User: The target is IS1181 transposase from Streptococcus pneumoniae.

Target sequence: MSRVRVQIMNQFHRKSHEYKAIKRYWKLIQQDSRKLSDKHFYRPTFRMHLTNKEILDKLLSYSQDLKHHYQLYQLLLFHFQNKEPEKFFELIEDNLKQVHPIFQTVFKTFLKDKENPNYSPQI

Starting nanobody: QVQLVESGGGLVQPGGSLRLSCAASRSISTLLYIGWYRQAPGKERESVASHDFPDKIKYADSVKGRFTISRDNAKNTVYLQMNSLKPEDTAVYYCTTRGVGSSGLSWGQGTQVTVSS

This is the structural model for those sequences.
């Protein structure tokens, strides 16, 4: 995800609102979507009262590439946590050709270790 | 790569109901996006309902409160429940999915829904 962060942020001017928002709230992108807080807080970056889930929605609206890779990350996390390796690897195989090259390297490593996983793949 | 097959279309009177089904060649629990589109004669395809993983469900304004998208992972099937049907809902309905890339949607062959007296 950190390398994906760099690639996504390179699409935006460093002084833009989008760049600053993604940089400030990148941790929300890395979290399990099911653990995001529903509490409203005032967010000076957006000048609005927002939940963490609403902030995430705004970040994902800035880039379809970010949105699609986030969705893939969350679905992989879901199947990994539910101990569903057959679905986890099916998802990897289905998306191997379409993911950003940074993810392709990681996915090829997961496929290599399928029979003997390297334990606790870091997403 | 993913093959989608729609079923459940047919002729129904105004006010009636239909449930459309979409069977996938791969597990639906591994799909990032599942959607229903429709195309009426002489019109462009329009989104009717969609589920973006993890929990974003959207409906077209014209169908809100009448249509419900759902999925049954055990049966590997996505559904569109269509209630209170109107003649304006007459169209070919398509199940769609999308991978992570920027290419377009994958489509089924469609199922005809006709709402007429």
């Amino acid at each position: 995800m950190s390398r994906v962060r760099v690639q996504i942020m390179n699409q935006f001017h460093r002084k833009s609102h989008e760049y600053k928002a993604i940089k400030r709230y990148w941790k929300l992108i890395q979290q399990d979507s099911r653990k995001l807080s529903d509490k409203h807080f005032y967010r000076p970056t957006f000048r609005m009262h927002l939940t963490n889930k609403e902030i995430l929605d705004k970040l994902l609206s800035y880039s379809q590439d970010l949105k699609h890779h986030y969705q893939l990350y969350q679905l992989l996390l879901f199947h990994f946590q539910n101990k569903e390796p057959e679905k986890f690897f099916e998802l990897i195989e289905d998306n191997l050709k379409q993911v950003h090259p940074i993810f392709q390297t990681v996915f090829k490593t997961f496929l290599k270790d399928k029979e003997n996983p390297n334990y606790s793949p870091q997403i | 790569q993913v093959q989608l097959v729609e079923s459940g279309g047919g002729l129904v009177q105004p006010g009636g109901s239909l449930r459309l089904s979409c069977a996938a060649s791969r597990s639906i629990s591994t799909l990032l996006y599942i959607g229903w589109y429709r195309q009426a004669p002489g019109k462009e395809r329009e989104s009717v309902a969609s589920h973006d993983f993890p929990d974003k469900i959207k409906y077209a304004d014209s169908v809100k409160g009448r249509f419900t998208i759902s999925r049954d992972n055990a049966k590997n099937t996505v559904y569109l429940q269509m209630n209170s049907l109107k003649p304006e809902d007459t169209a070919v309905y398509y199940c769609t999915t999308r991978g992570v890339g920027s290419s377009g949607l994958s489509w089924g062959q469609g199922t005809q829904v006709t709402v007429s007296s």

Advisor: All structures and effects on binding here are computed predictions, not measurements.

User: Estimate whether the binder substitutions R26T, S27M, S29T and P54I improve, impair or maintain binding.

Advisor: They likely impair it, by prediction. Neither the start nor this variant docks reliably, so contacts cannot explain why. The start remains the current lead.

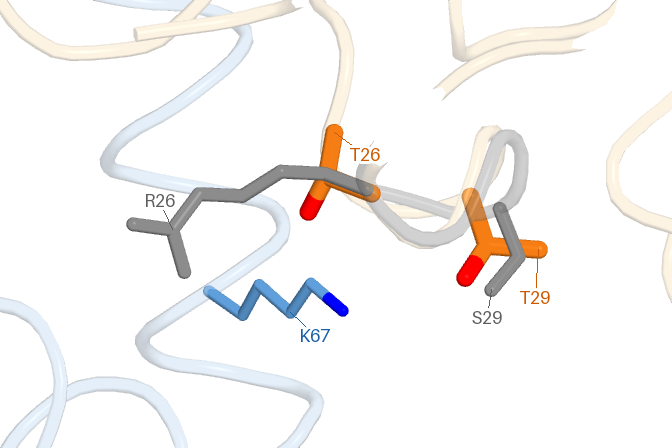
S29T and R26T near target Lys67, with the old binder overlaid on the new pose, old side chains gray, new ones orange and target residues blue. These views use one predicted model apiece and draw its polar contacts as dashes; the text follows the consensus of the predictions, so the two can differ.

User: Do S29L, D52E, V100L and G101F make the binder stickier?

Advisor: No, it is predicted to be less sticky. The added hydrophobic bulk yields no dependable pose, and the substitutions are dropped.

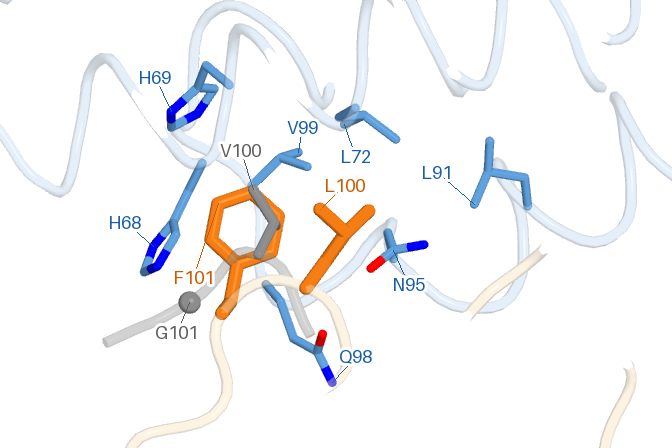
V100L and G101F with target His68, Leu72 and Asn95.

User: Comment on whether T30R, L32I, D52E and G99R favour binding.

Advisor: They disfavour predicted binding and are discarded. With two extra arginines, the binder's placement is still uncertain.

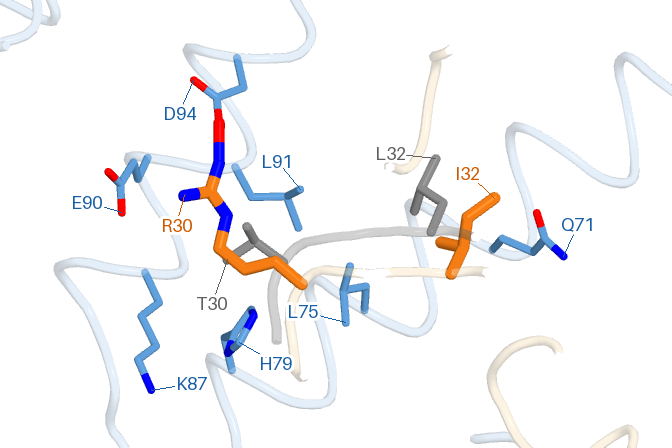
T30R and L32I with target Gln71, Leu75 and Glu90.

User: Is it true that D52E, D55R and G99R would leave binding unaffected?

Advisor: No, binding is expected to drop, again without trustworthy contacts to explain it. The current lead stands.

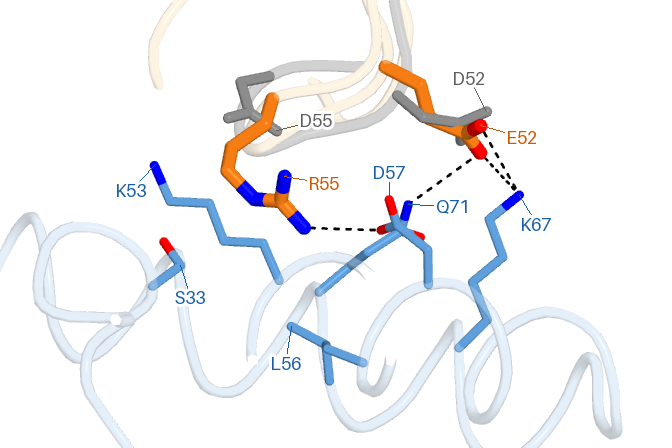
D52E and D55R with target Lys53, Asp57 and Lys67.

User: Do S27K, L32A, D52N and R98F disrupt association with the target?

Advisor: Yes, modelled association weakens. Altering charge in all three binding loops leaves the pose unresolved, and nothing is kept.

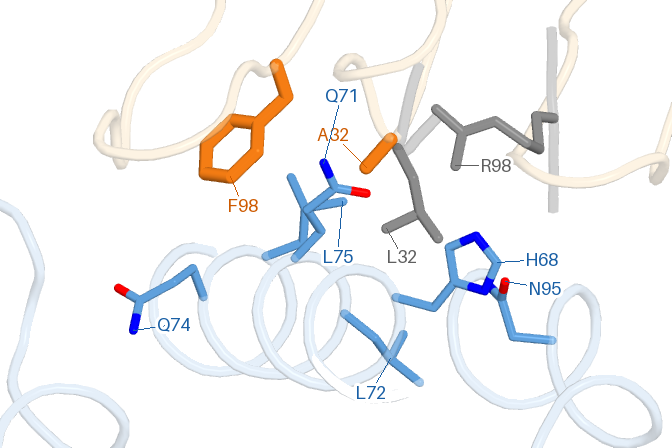
L32A and R98F with target His68, Gln71 and Leu75.

User: Is the S27D, D52V and D55T variant an upgrade or a downgrade?

Advisor: A predicted downgrade, so it is set aside. It removes both aspartates from the binder's second loop, CDR2, without settling how the binder sits.

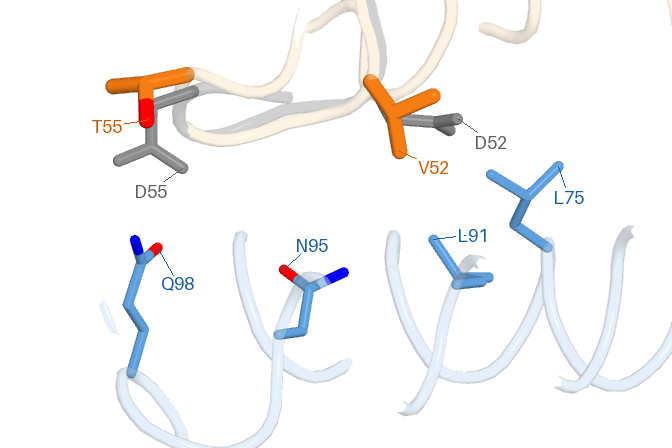
D52V and D55T near target Leu75 and Leu91, with the old binder overlaid on the new pose.

User: Estimate how R26G, S29N, R98N and G99S affect binding.

Advisor: They are predicted to impair it. The docking is too doubtful to interpret, and the start is still the current lead.

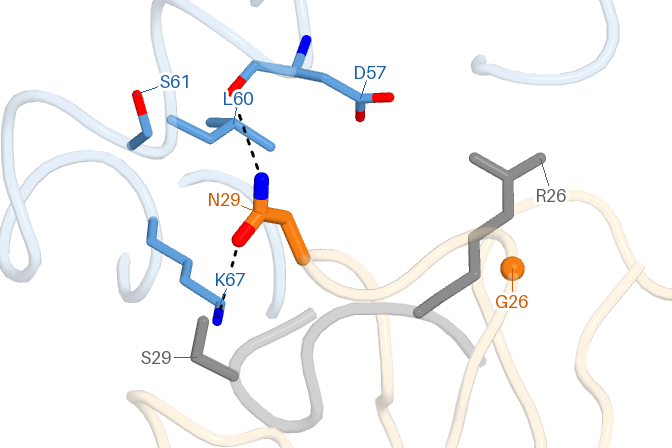
S29N and R26G near target Asp57 and Leu60, with the old binder overlaid on the new pose.

User: Do L32V, D55R and S102R make the binder stickier?

Advisor: Yes, stickier in the prediction, and this becomes the current lead. A credible pose appears, with Val32 in the binder's CDR1 resting against target Gln71. In CDR2, Arg55 forms a salt bridge with target Asp57, lies against target Lys53 and hydrogen-bonds to its backbone. Arg102 in CDR3 has no stable partner.

Arginine plausibly suits an acidic neighbour that would repel aspartate. However, D55R was also in the losing fourth step, so it cannot take sole credit.

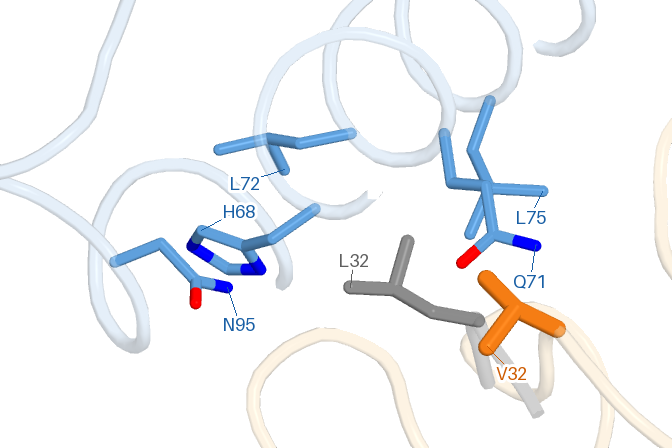
L32V with target His68, Gln71 and Leu75.

User: Comment on whether S29I, T30N and D52E favour binding.

Advisor: They favour predicted binding and are carried forward. Binder Ser29 touched target Lys87 and made a backbone hydrogen bond to His79. Ile29 instead nestles against target Phe78 and His79, rings that probably suit a hydrophobic side chain.

Where binder Thr30 only leaned on target Glu90 and Leu91, Asn30 keeps the Leu91 contact and hydrogen-bonds to His79, Glu90 and the Lys87 backbone. Binder Glu52 preserves the aspartate's salt bridge to target Lys67 and also packs against it, though a hydrogen bond to target Gln71 goes.

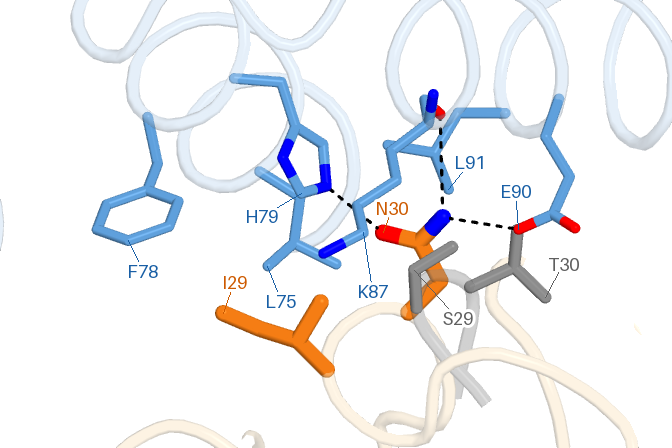
T30N and S29I with target Phe78, His79 and Glu90.

User: Is it true that I57T, K58N, V100G and S103N would leave binding unaffected?

Advisor: No, computed binding rises, making this the current lead. In CDR3, Gly100 gives up valine's contacts with target Gln71, Leu72 and Leu91 for a backbone hydrogen bond to Asn95. Binder Asn103, replacing an unengaged serine, also bonds to target Asn95 and touches Gln98, while the binder's Arg102 backbone bonds to that of target Gln98.

Glycine may let the loop settle where these bonds can form. Binder positions 57 and 58 make no lasting contact before or after.

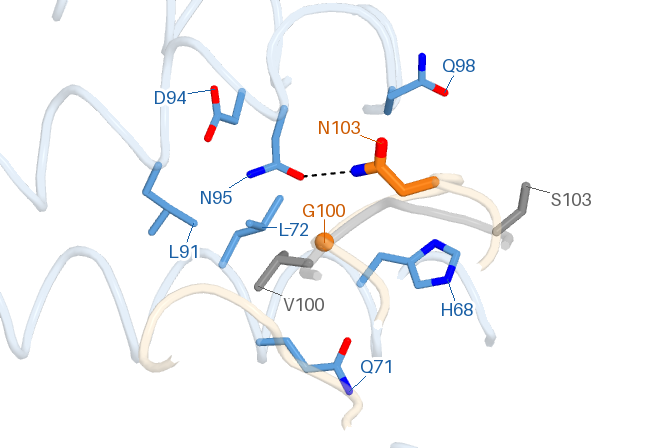
V100G and S103N with target Leu72, Asn95 and Gln98.

User: Do G100V, R102S and N103P disrupt association?

Advisor: Yes, predicted association suffers, so the current lead stays. Binder Val100 packs against target Gln71, Leu72 and Leu75, but the hydrogen bonds from binder positions 100 and 103 to target Asn95 vanish. Binder Ser102 loses arginine's salt bridge to target Asp65 and its backbone bond to Gln98. The added packing apparently cannot replace this polar network.

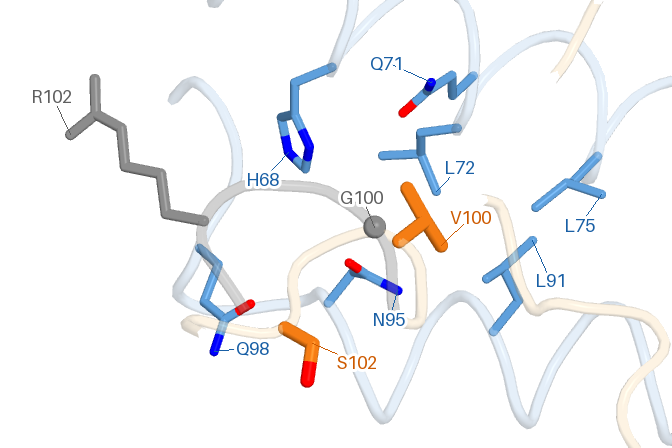
G100V and R102S with target Leu72, Asn95 and Gln98.

User: Is the I28V, L31A, G99R and G104E variant an upgrade or a downgrade?

Advisor: A predicted upgrade, and it becomes the current lead. Gly99 in CDR3 only grazed target Asn95, whereas Arg99 forms salt bridges with target Glu90 and Asp94. Binder Arg26 gains one with target Glu93, although CDR3 loses backbone bonds to target His68 and Gln98.

Matching this acidic patch is a plausible cause, but the other three substitutions, which hold no contact, could shape the loops. G99R also appeared in two losing variants without a reliable pose, so any benefit seems to depend on context.

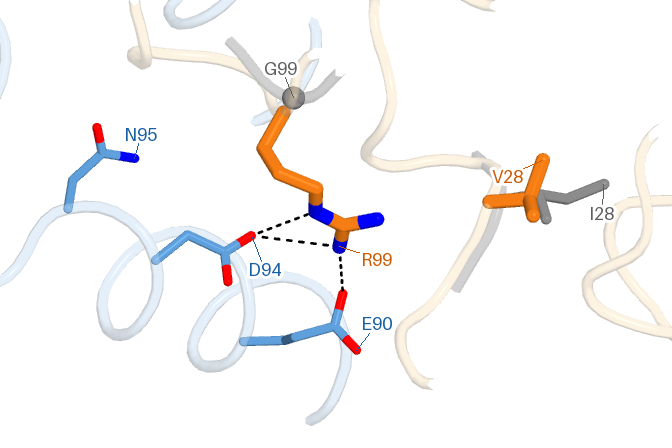
G99R and I28V with target Glu90, Asp94 and Asn95.

User: Estimate whether I29Q, G101T and N103L improve, impair or maintain binding.

Advisor: They are predicted to impair it severely and are dropped. Binder Leu103 cannot make the hydrogen bond that Asn103 now forms with target His68, though binder Thr101 touches that histidine. Binder Gln29 still meets target Phe78 and His79 and bonds to Lys87, so its contacts hardly explain the fall. Losing the bridge from binder Arg26 to target Glu93 may contribute.

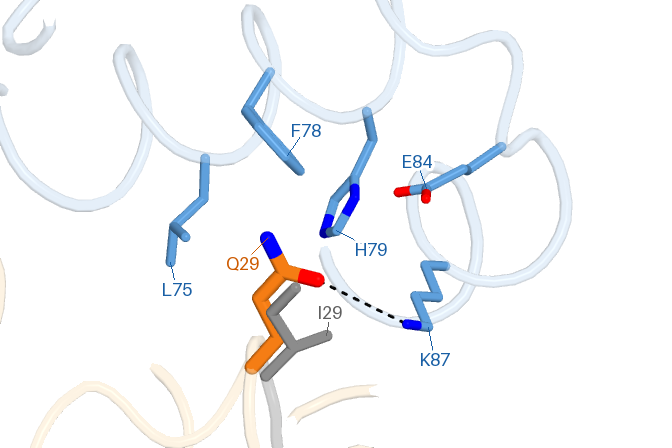
I29Q with target Phe78, His79 and Lys87.

User: Do I29S, F53Y and G100V make the binder stickier?

Advisor: No, it is modelled as far less sticky, and the current lead holds. The small binder Ser29 gives up isoleucine's fit against target Phe78, His79 and Lys87, and binder Ser27 loses its bonds to target Glu90. Binder Val100 again trades the bond to target Asn95 for packing. Tyr53 in CDR2 gains a hydrogen bond to target Ser33 but loses contact with Tyr70. Any of the three could be responsible.

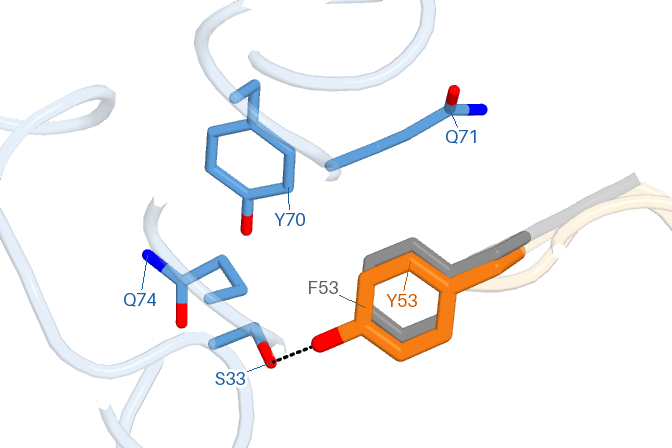
F53Y with target Ser33, Tyr70, Gln71 and Gln74.

User: Comment on whether R26N, I29P and R98T favour binding.

Advisor: They strongly disfavour predicted binding and are rejected. The variant no longer docks reliably, so only the old contacts offer clues. Binder Arg26 paired with target Glu93 and Asp94, binder Ile29 covered the patch around target Phe78, and binder Arg98 touched target His68 and bonded to Gln71. Replacing them together may remove too many anchors.

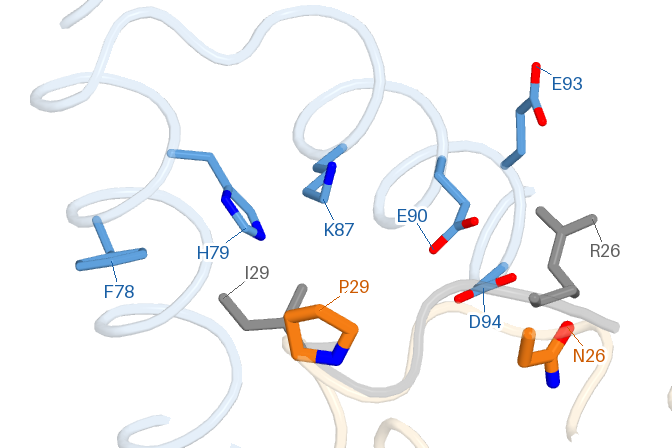
I29P and R26N near target Phe78, Glu93 and Asp94, with the variant overlaid on the earlier design's pose.

User: Is it true that V32I, R55P, R98K and R102S would leave binding unaffected?

Advisor: No, binding is expected to drop sharply, so none is kept. Binder Pro55 loses arginine's hold on target Lys53 and Asp57, and binder Lys98 loses the hydrogen bond to target Gln71. Binder Ile32 keeps target Gln71 but swaps Leu75 for His68, while binder position 102 remains peripheral. The missing arginine interactions at 55 and 98 seem the likeliest cause.

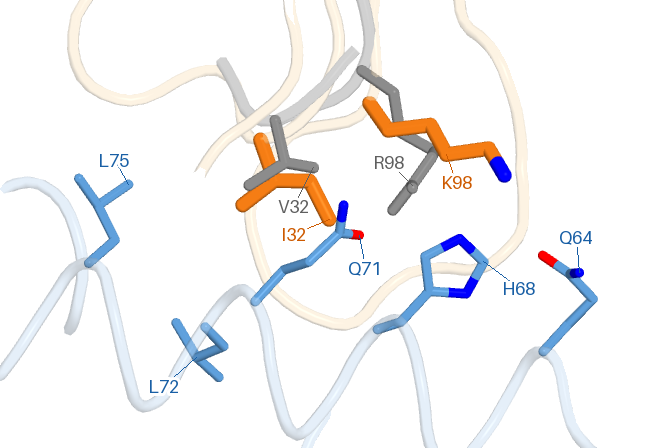
V32I and R98K with target His68, Gln71 and Leu75.

User: Do S27R, R55P and G101L disrupt association?

Advisor: Yes, predicted association is badly disrupted, and the current lead is unchanged. Binder Leu101 packs broadly around target His68, Leu72 and Gln98, where glycine made only glancing contact. Binder Arg27 replaces serine's hydrogen bonds to target Glu90 with salt bridges to Glu86 and Glu90.

Yet binder Pro55 again releases target Lys53 and Asp57, binder Arg26 loses target Glu93, and binder Ile29 leaves target Phe78. The new contacts apparently do not compensate.

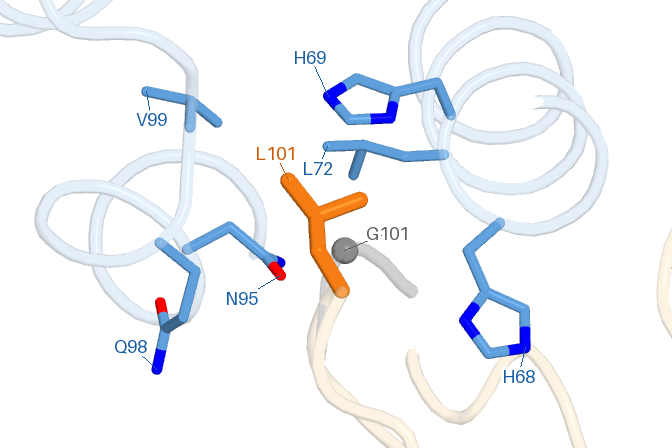
G101L with target His68, Leu72 and Gln98.

User: Which design is best overall?

Advisor: The one from step twelve, which combines the substitutions of steps eight, nine, ten and twelve. It has a confidently modelled interface and is predicted to bind far better than the start.

Final sequence: QVQLVESGGGLVQPGGSLRLSCAASRSVINAVYIGWYRQAPGKERESVASHEFPRKTNYADSVKGRFTISRDNAKNTVYLQMNSLKPEDTAVYYCTTRRGGRNELSWGQGTQVTVSS

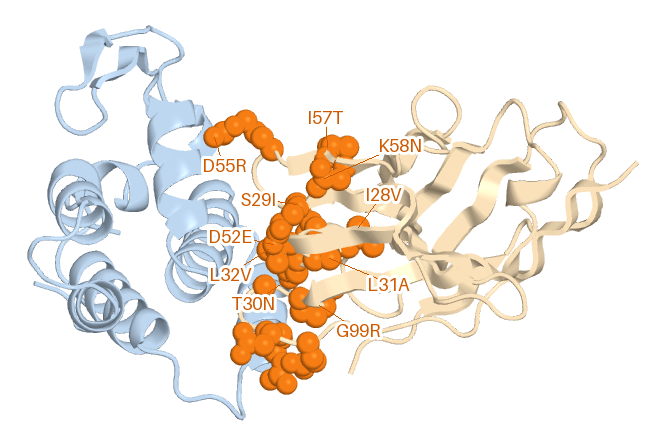
The final complex, with the target pale blue, the binder pale orange and side chains that differ from the start as orange spheres.

User: What does this target want from a binder?

Advisor: The predictions favour matched charges across its helices: binder Arg26 and Arg99 facing target Glu90, Glu93 and Asp94, binder Arg55 facing target Asp57, and binder Glu52 facing target Lys67.

They favour hydrophobic side chains between those charges, with binder Ile29 on target Phe78 and His79, binder Val32 on target Gln71 and Leu75, and binder Phe53 and Pro54 around target Tyr70. Hydrogen bonds complete the fit: binder Ser27 and Asn30 reach target Glu90, while binder Arg98, the Gly100 backbone and Asn103 reach target Gln71, Asn95 and His68, respectively.

On the binder, they argue against proline at 55, valine at 100, extra bulk at 101, and replacing Ile29, Arg98 or Asn103. Because the substitutions always came in groups, each single-position preference remains an inference.